# Nanobody substitutions at a helical face of a peptidyl-tRNA hydrolase

A phenylalanine on a target helix marks this site, with side chains from the nanobody's framework and all three CDR loops gathered around it. The target is a peptidyl-tRNA hydrolase, or possibly one domain of it, from an unclassified Ishigurovirus. All structures and binding outcomes here are computed, not measured.

Target: MKKCYVFVHRGVKGSYTGIQALHAAVRLVSQNQDHPDIKAWADEFETVVILDGGNSSNMRTIYSLLTFADNPSATFRETDMDNLVTAIAYVPSEVEYMDIENIKLNGIGNLSSSIVDVIANSKTHRG

Starting nanobody: QVQLQESGGGLVAAGGSLRLSCAASGNTSGIIVMGWYRQAPGKERELVASIVGDRYPHYADSVKGRFTISRDNAKNTVYLAMASLKPEDTAVYYCAAGTFEFEDRIPPPDKAFDYWGQGTQVTVSS

Numbering runs sequentially along each chain and follows no antibody scheme. The central phenylalanine is target Phe68, on a helix that also presents Arg60, Tyr63, Ser64 and Thr67. Each step makes a substitution in the parent, the best binder up to that point.

## CDR3 against the central helix

Step 1 changes CDR3 aspartate 104 to leucine, yielding a binder predicted to grip the target far less firmly than the parent. Asp104 only grazes target Gln31 and Thr75, yet the variant has no reliable placement. Such light contacts do not explain the loss.

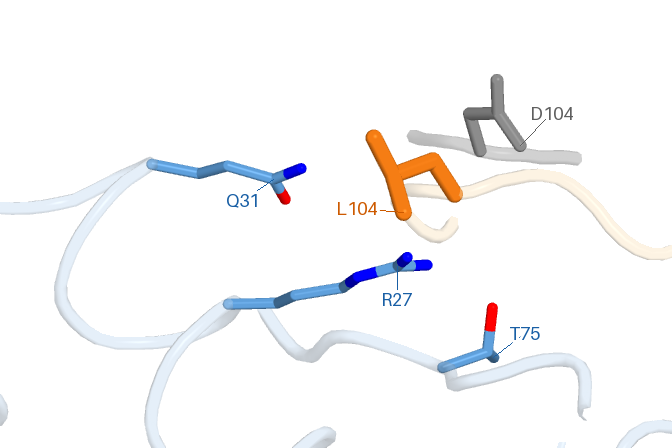
Aspartate 104 to leucine near target Arg27, Gln31 and Thr75, with the old side chain gray, the new one orange and target residues blue. Only one of the repeated predictions is pictured each time, with dashes for its possible hydrogen bonds; the description keeps to bonds found in a majority of the models.

In step 2, the model reports greatly impaired binding for CDR3 phenylalanine 102 to leucine. Phe102 rests against target Met59, Arg60, Tyr63 and Val85, and its backbone hydrogen-bonds to Arg77. Leucine gives no trustworthy pose, suggesting that hydrophobicity cannot replace the flat ring in this pocket.

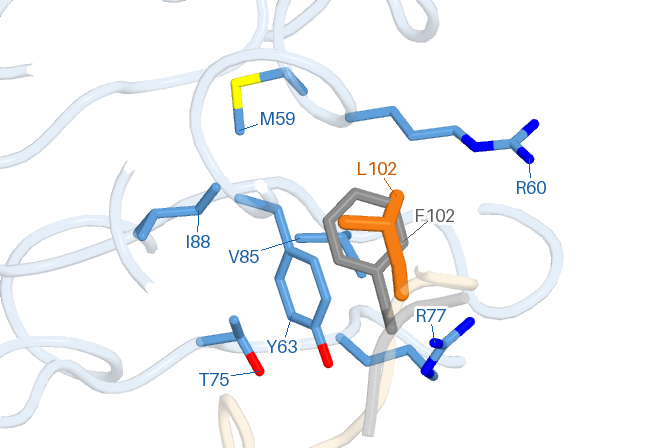
Phenylalanine 102 to leucine among target Met59, Arg60, Tyr63 and Val85.

With phenylalanine 102 to tyrosine in step 3, the predicted association deteriorates sharply. The ring survives, but the docking becomes uncertain. The largely nonpolar pocket may lack room or a partner for the added hydroxyl.

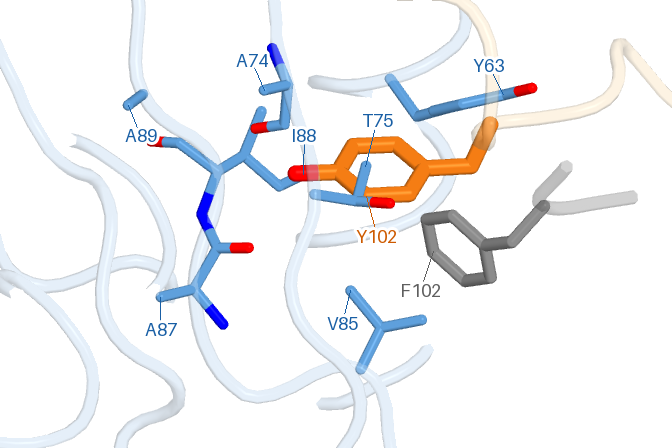
Phenylalanine 102 to tyrosine, laid onto the parent's pose near target Tyr63, Val85 and Ile88.

Step 4, CDR3 phenylalanine 100 to tyrosine, renders the modelled binder much less sticky toward the target. Phe100 lies across target Ser64, Thr67 and Phe68, whereas the tyrosine variant finds no convincing arrangement. A hydroxyl at the ring's tip may be hard to accommodate against the helix.

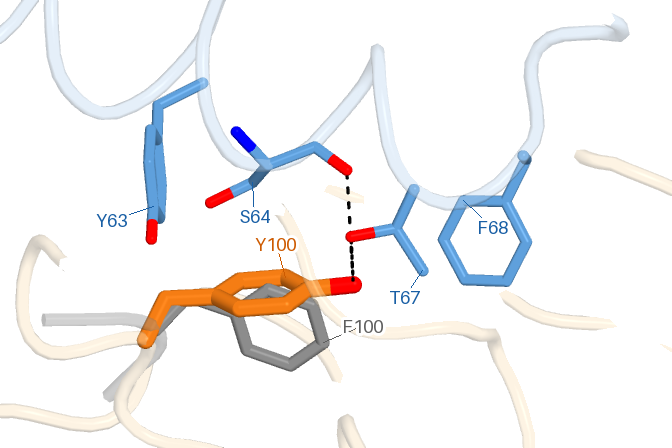
Phenylalanine 100 to tyrosine beside target Ser64, Thr67 and Phe68.

Step 5, phenylalanine 102 to alanine, gives a binder expected to hold the target less firmly. A methyl group presumably leaves the pocket between target Met59 and Val85 unfilled, and no dependable pose emerges. The contacts do not show why the penalty is milder than for leucine or tyrosine.

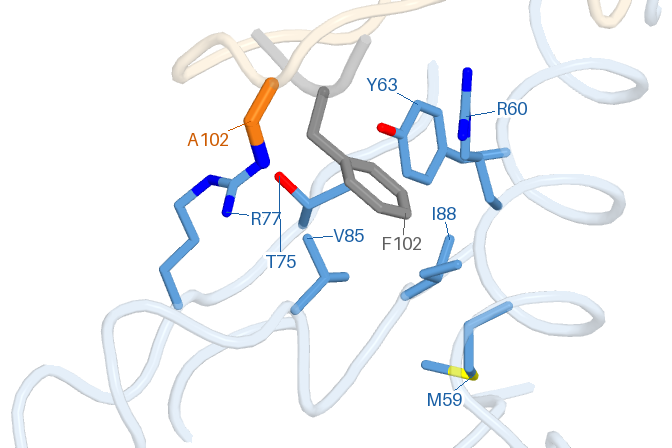
Phenylalanine 102 to alanine among target Met59, Arg60, Tyr63 and Val85.

For step 6, CDR3 glutamate 103 to arginine, the prediction is improved binding. The backbone hydrogen bond to target Tyr63 persists, and another forms to Thr75. Because these involve the binder's main chain, arginine may act indirectly, through loop shape or by removing a negative charge near target Arg77. Arg103 is carried forward.

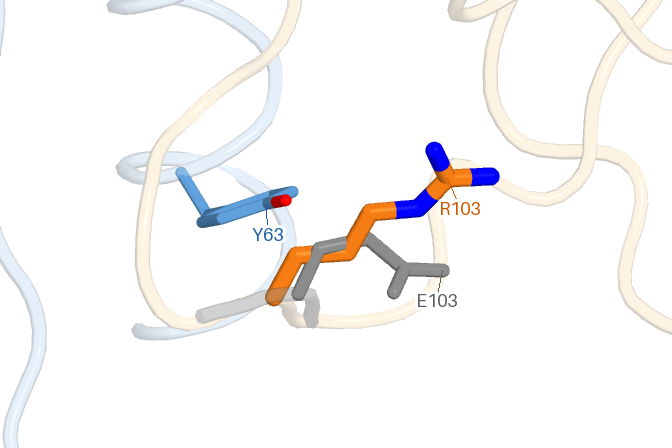
Glutamate 103 to arginine beside target Tyr63.

## The CDR2 edge and the CDR3 flank

With CDR2 tyrosine 56 to asparagine in step 7, the computed association weakens. Tyr56 spans two target helices, touching Thr61 and Leu65 on one and Ser114 and Val118 on the other. Asparagine reaches only Leu65, so a broad ring seems better suited to bridging them.

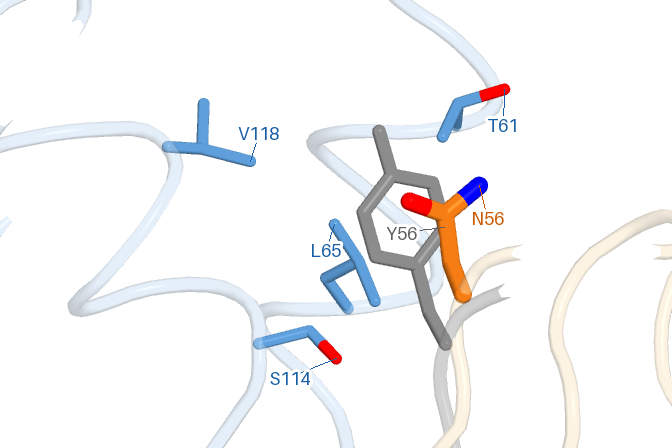
Tyrosine 56 to asparagine near target Thr61, Leu65, Ser114 and Val118.

Step 8, arginine 103 to valine, makes the binder far less sticky in the model. The backbone still bonds to target Tyr63 but loses Thr75. Glutamate also lacks that bond, so its loss may be only part of the cause; a short, branched side chain could also strain the loop.

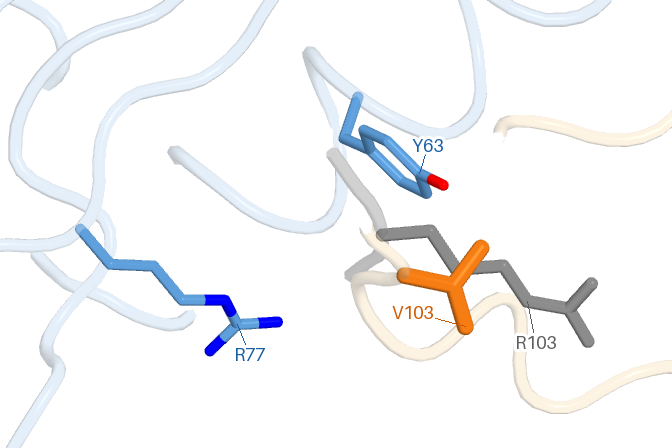
Arginine 103 to valine near target Tyr63 and Arg77.

In step 9, CDR3 proline 109 to tyrosine yields a much weaker predicted grip. Proline sits against target Thr67 and Phe68, while tyrosine keeps only Phe68. A new hydrogen bond from binder Arg105 to target Asn32 does not compensate. Proline's compact ring probably both fits the helix and steadies the loop.

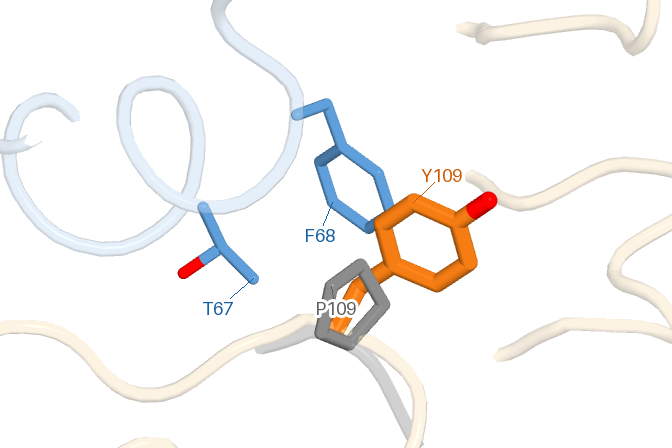
Proline 109 to tyrosine beside target Thr67 and Phe68.

The model returns severely impaired binding for step 10, CDR3 isoleucine 106 to aspartate. Nonpolar contact with target Tyr63, Leu66 and Thr67 gives way to a hydrogen bond with Ser73. That bond is unlikely to repay the cost of placing a charge against this patch.

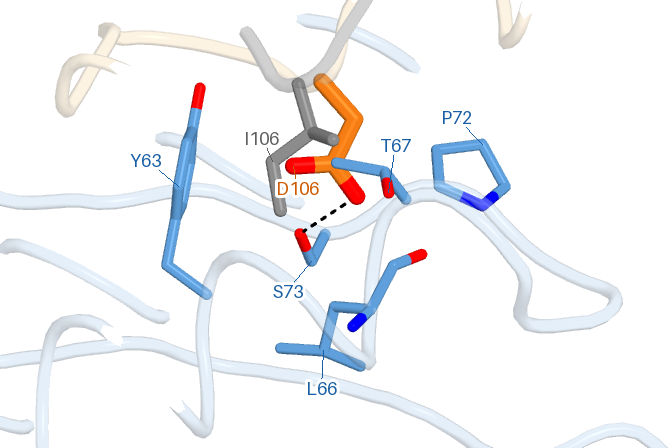
Isoleucine 106 to aspartate near target Tyr63, Leu66, Thr67 and Ser73.

## The aromatic contacts of CDR3

With phenylalanine 102 to glutamate in step 11, the modelled association declines steeply. The backbone bond to target Arg77 remains, but the packing against Met59, Arg60, Tyr63 and Val85 disappears. Despite the neighboring arginines, the pocket appears to favor a nonpolar ring over a carboxylate.

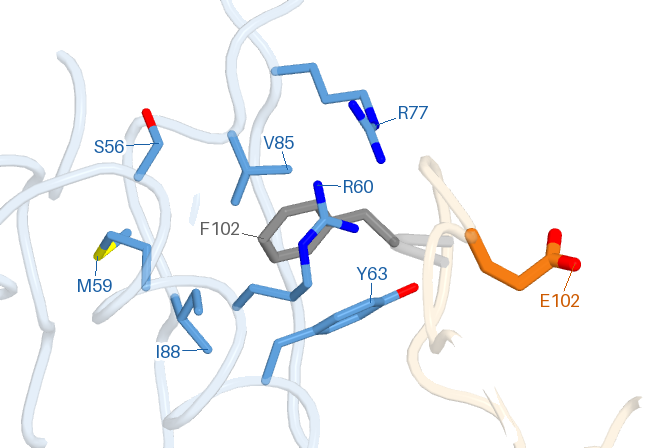
Phenylalanine 102 to glutamate among target Met59, Arg60, Tyr63, Arg77 and Val85.

Step 12, phenylalanine 100 to tryptophan, leaves the binder less sticky by prediction. Tryptophan retains target Ser64, Thr67 and Phe68, adds Tyr63 and hydrogen-bonds to Thr67. However, the parent's backbone bond from this position to target Arg60 is lost, and binder Phe113 leaves target Phe68. The larger ring seems to gain contacts at its neighbors' expense.

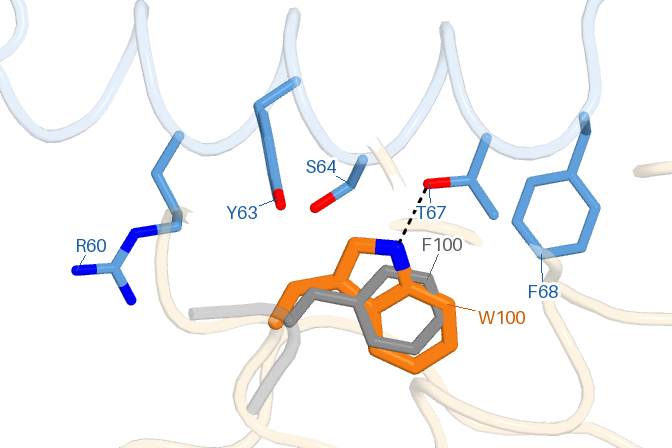
Phenylalanine 100 to tryptophan near target Arg60, Tyr63, Ser64, Thr67 and Phe68.

Step 13 repeats phenylalanine 100 to tyrosine, now with Arg103 present, and yields a binder computed to grip far less firmly. No credible pose replaces the parent's contacts with target Arg60, Ser64, Thr67 and Phe68. Together with tryptophan, this suggests a snug site that resists larger, more polar rings.

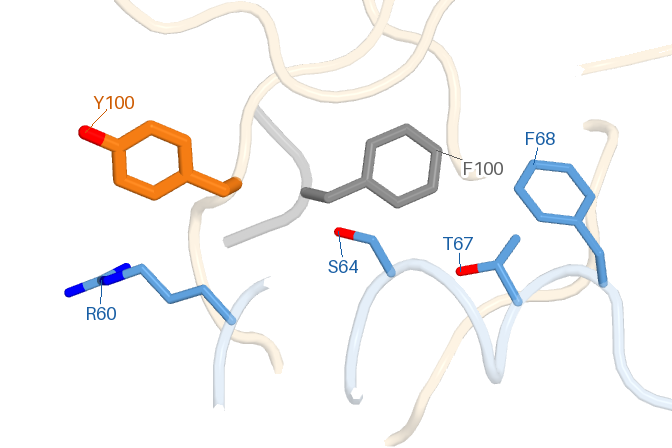
Phenylalanine 100 to tyrosine beside target Arg60, Ser64, Thr67 and Phe68.

## The CDR2 face

For CDR2 valine 52 to glutamate in step 14, the model indicates strongly impaired binding. Valine nestles against target Ser64 and Leu65, whereas the glutamate variant cannot be placed with confidence. A longer, charged side chain would probably be crowded and poorly solvated there.

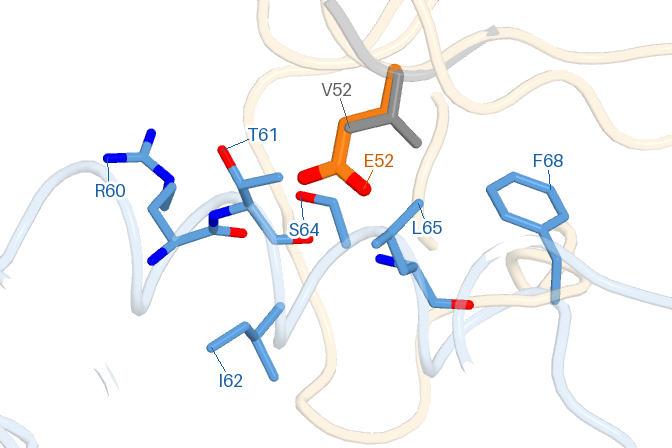
Valine 52 to glutamate, laid onto the parent's pose near target Thr61, Ser64 and Leu65.

With CDR2 serine 50 to glutamate in step 15, the predicted association worsens. Both residues touch target Phe68, but the surroundings shift: binder His58 trades Phe68 for target Ser113, and binder Tyr56 loses target Ser114. A small residue may be what lets CDR2 close around the phenylalanine.

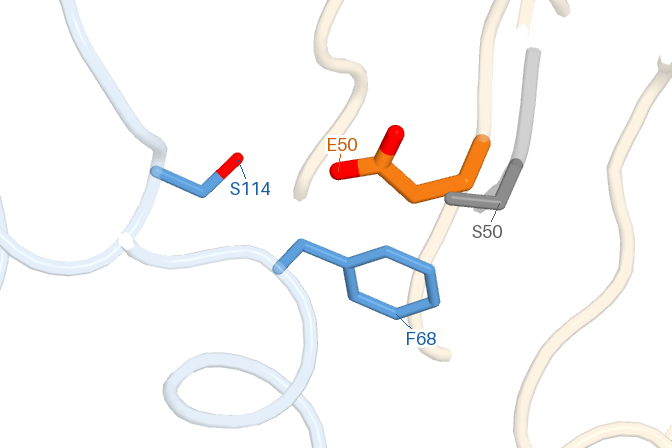
Serine 50 to glutamate near target Phe68 and Ser114.

## CDR3 beside Tyr63 and Gln31

Step 16, arginine 103 to tyrosine, renders the binder much less sticky in the calculation. The parent bonds through its backbone to target Tyr63 and Thr75, but the variant has no well-defined docking. Since valine also fares poorly, this position may prefer a flexible, polar side chain.

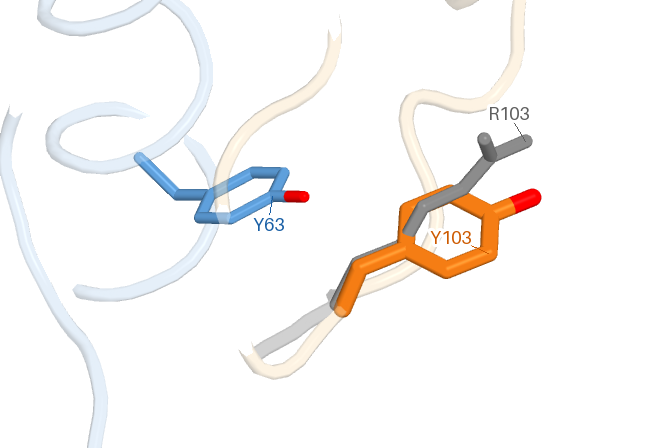
Arginine 103 to tyrosine beside target Tyr63.

In step 17, isoleucine 106 to proline yields a binder predicted to grip more firmly. Proline keeps target Tyr63 but gives up Leu66 and Thr67, while the backbone of binder Asp104 gains a hydrogen bond to target Gln31. Unlike aspartate, proline stays nonpolar, and it may fix the loop in a favorable shape. Pro106 joins the parent.

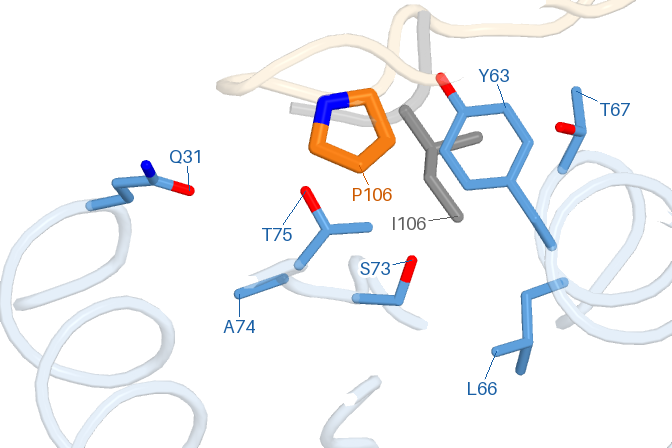
Isoleucine 106 to proline near target Gln31, Tyr63, Leu66 and Thr67.

For step 18, CDR3 arginine 105 to proline, the computed result is improved binding. Arginine leans on target Gln31, which proline scarcely reaches, and binder Asp104 now bonds to Gln31 through its side chain instead of its backbone. Binder Tyr56 loses target Val118, and binder Arg103 loses its bond to target Thr75, so that bond is evidently dispensable. The contacts do not readily explain the gain, which may come from a stiffer loop. Pro105 is retained.

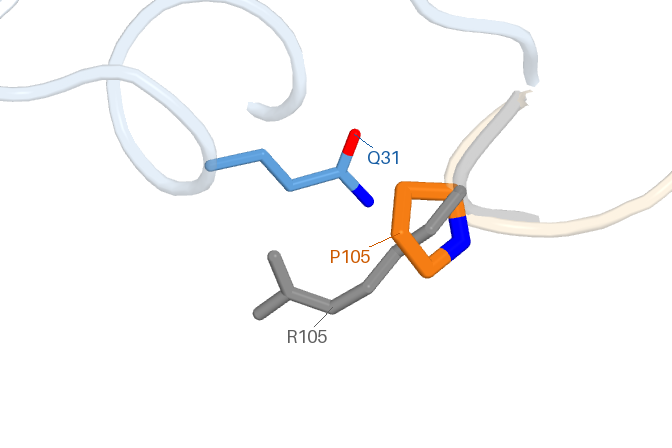
Arginine 105 to proline beside target Gln31.

## The assembled interface

The best design combines glutamate 103 to arginine, arginine 105 to proline and isoleucine 106 to proline. It is predicted to bind far better than the starting nanobody, with a confidently modelled interface.

Final nanobody: QVQLQESGGGLVAAGGSLRLSCAASGNTSGIIVMGWYRQAPGKERELVASIVGDRYPHYADSVKGRFTISRDNAKNTVYLAMASLKPEDTAVYYCAAGTFEFRDPPPPPDKAFDYWGQGTQVTVSS

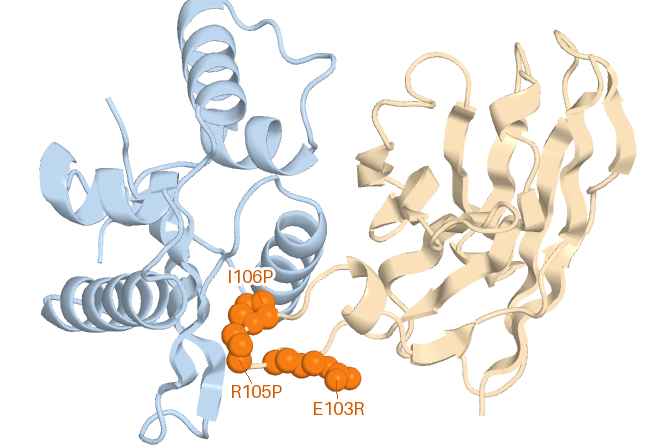
The final complex, with the target pale blue, the binder pale orange and the side chains that differ from the start as orange spheres.

## What the target favors

The predictions favor close, largely nonpolar packing along the central helix. Target Phe68 is surrounded by binder Val33, Leu47, Ser50, His58, Phe100, Pro109 and Phe113. Phenylalanine is preferred over every alternative tried at binder position 100, on the helix, and at 102, in the pocket beside target Tyr63. CDR2 does best with small residues at 50 and 52 and a bridging ring at 56.

The rest of CDR3 appears to need the right shape, with arginine at 103 and prolines at 105, 106 and 109. Aspartate suits 104, where in the final model it forms a salt bridge with target Arg27 and a hydrogen bond to Gln31.

The models disfavor acidic side chains at binder positions 50, 52, 102 and 106, larger rings at 100, 102 and 109, and hydrophobic replacements at 103 and 104. An added hydrogen bond is a poor trade here when it disturbs the surrounding packing.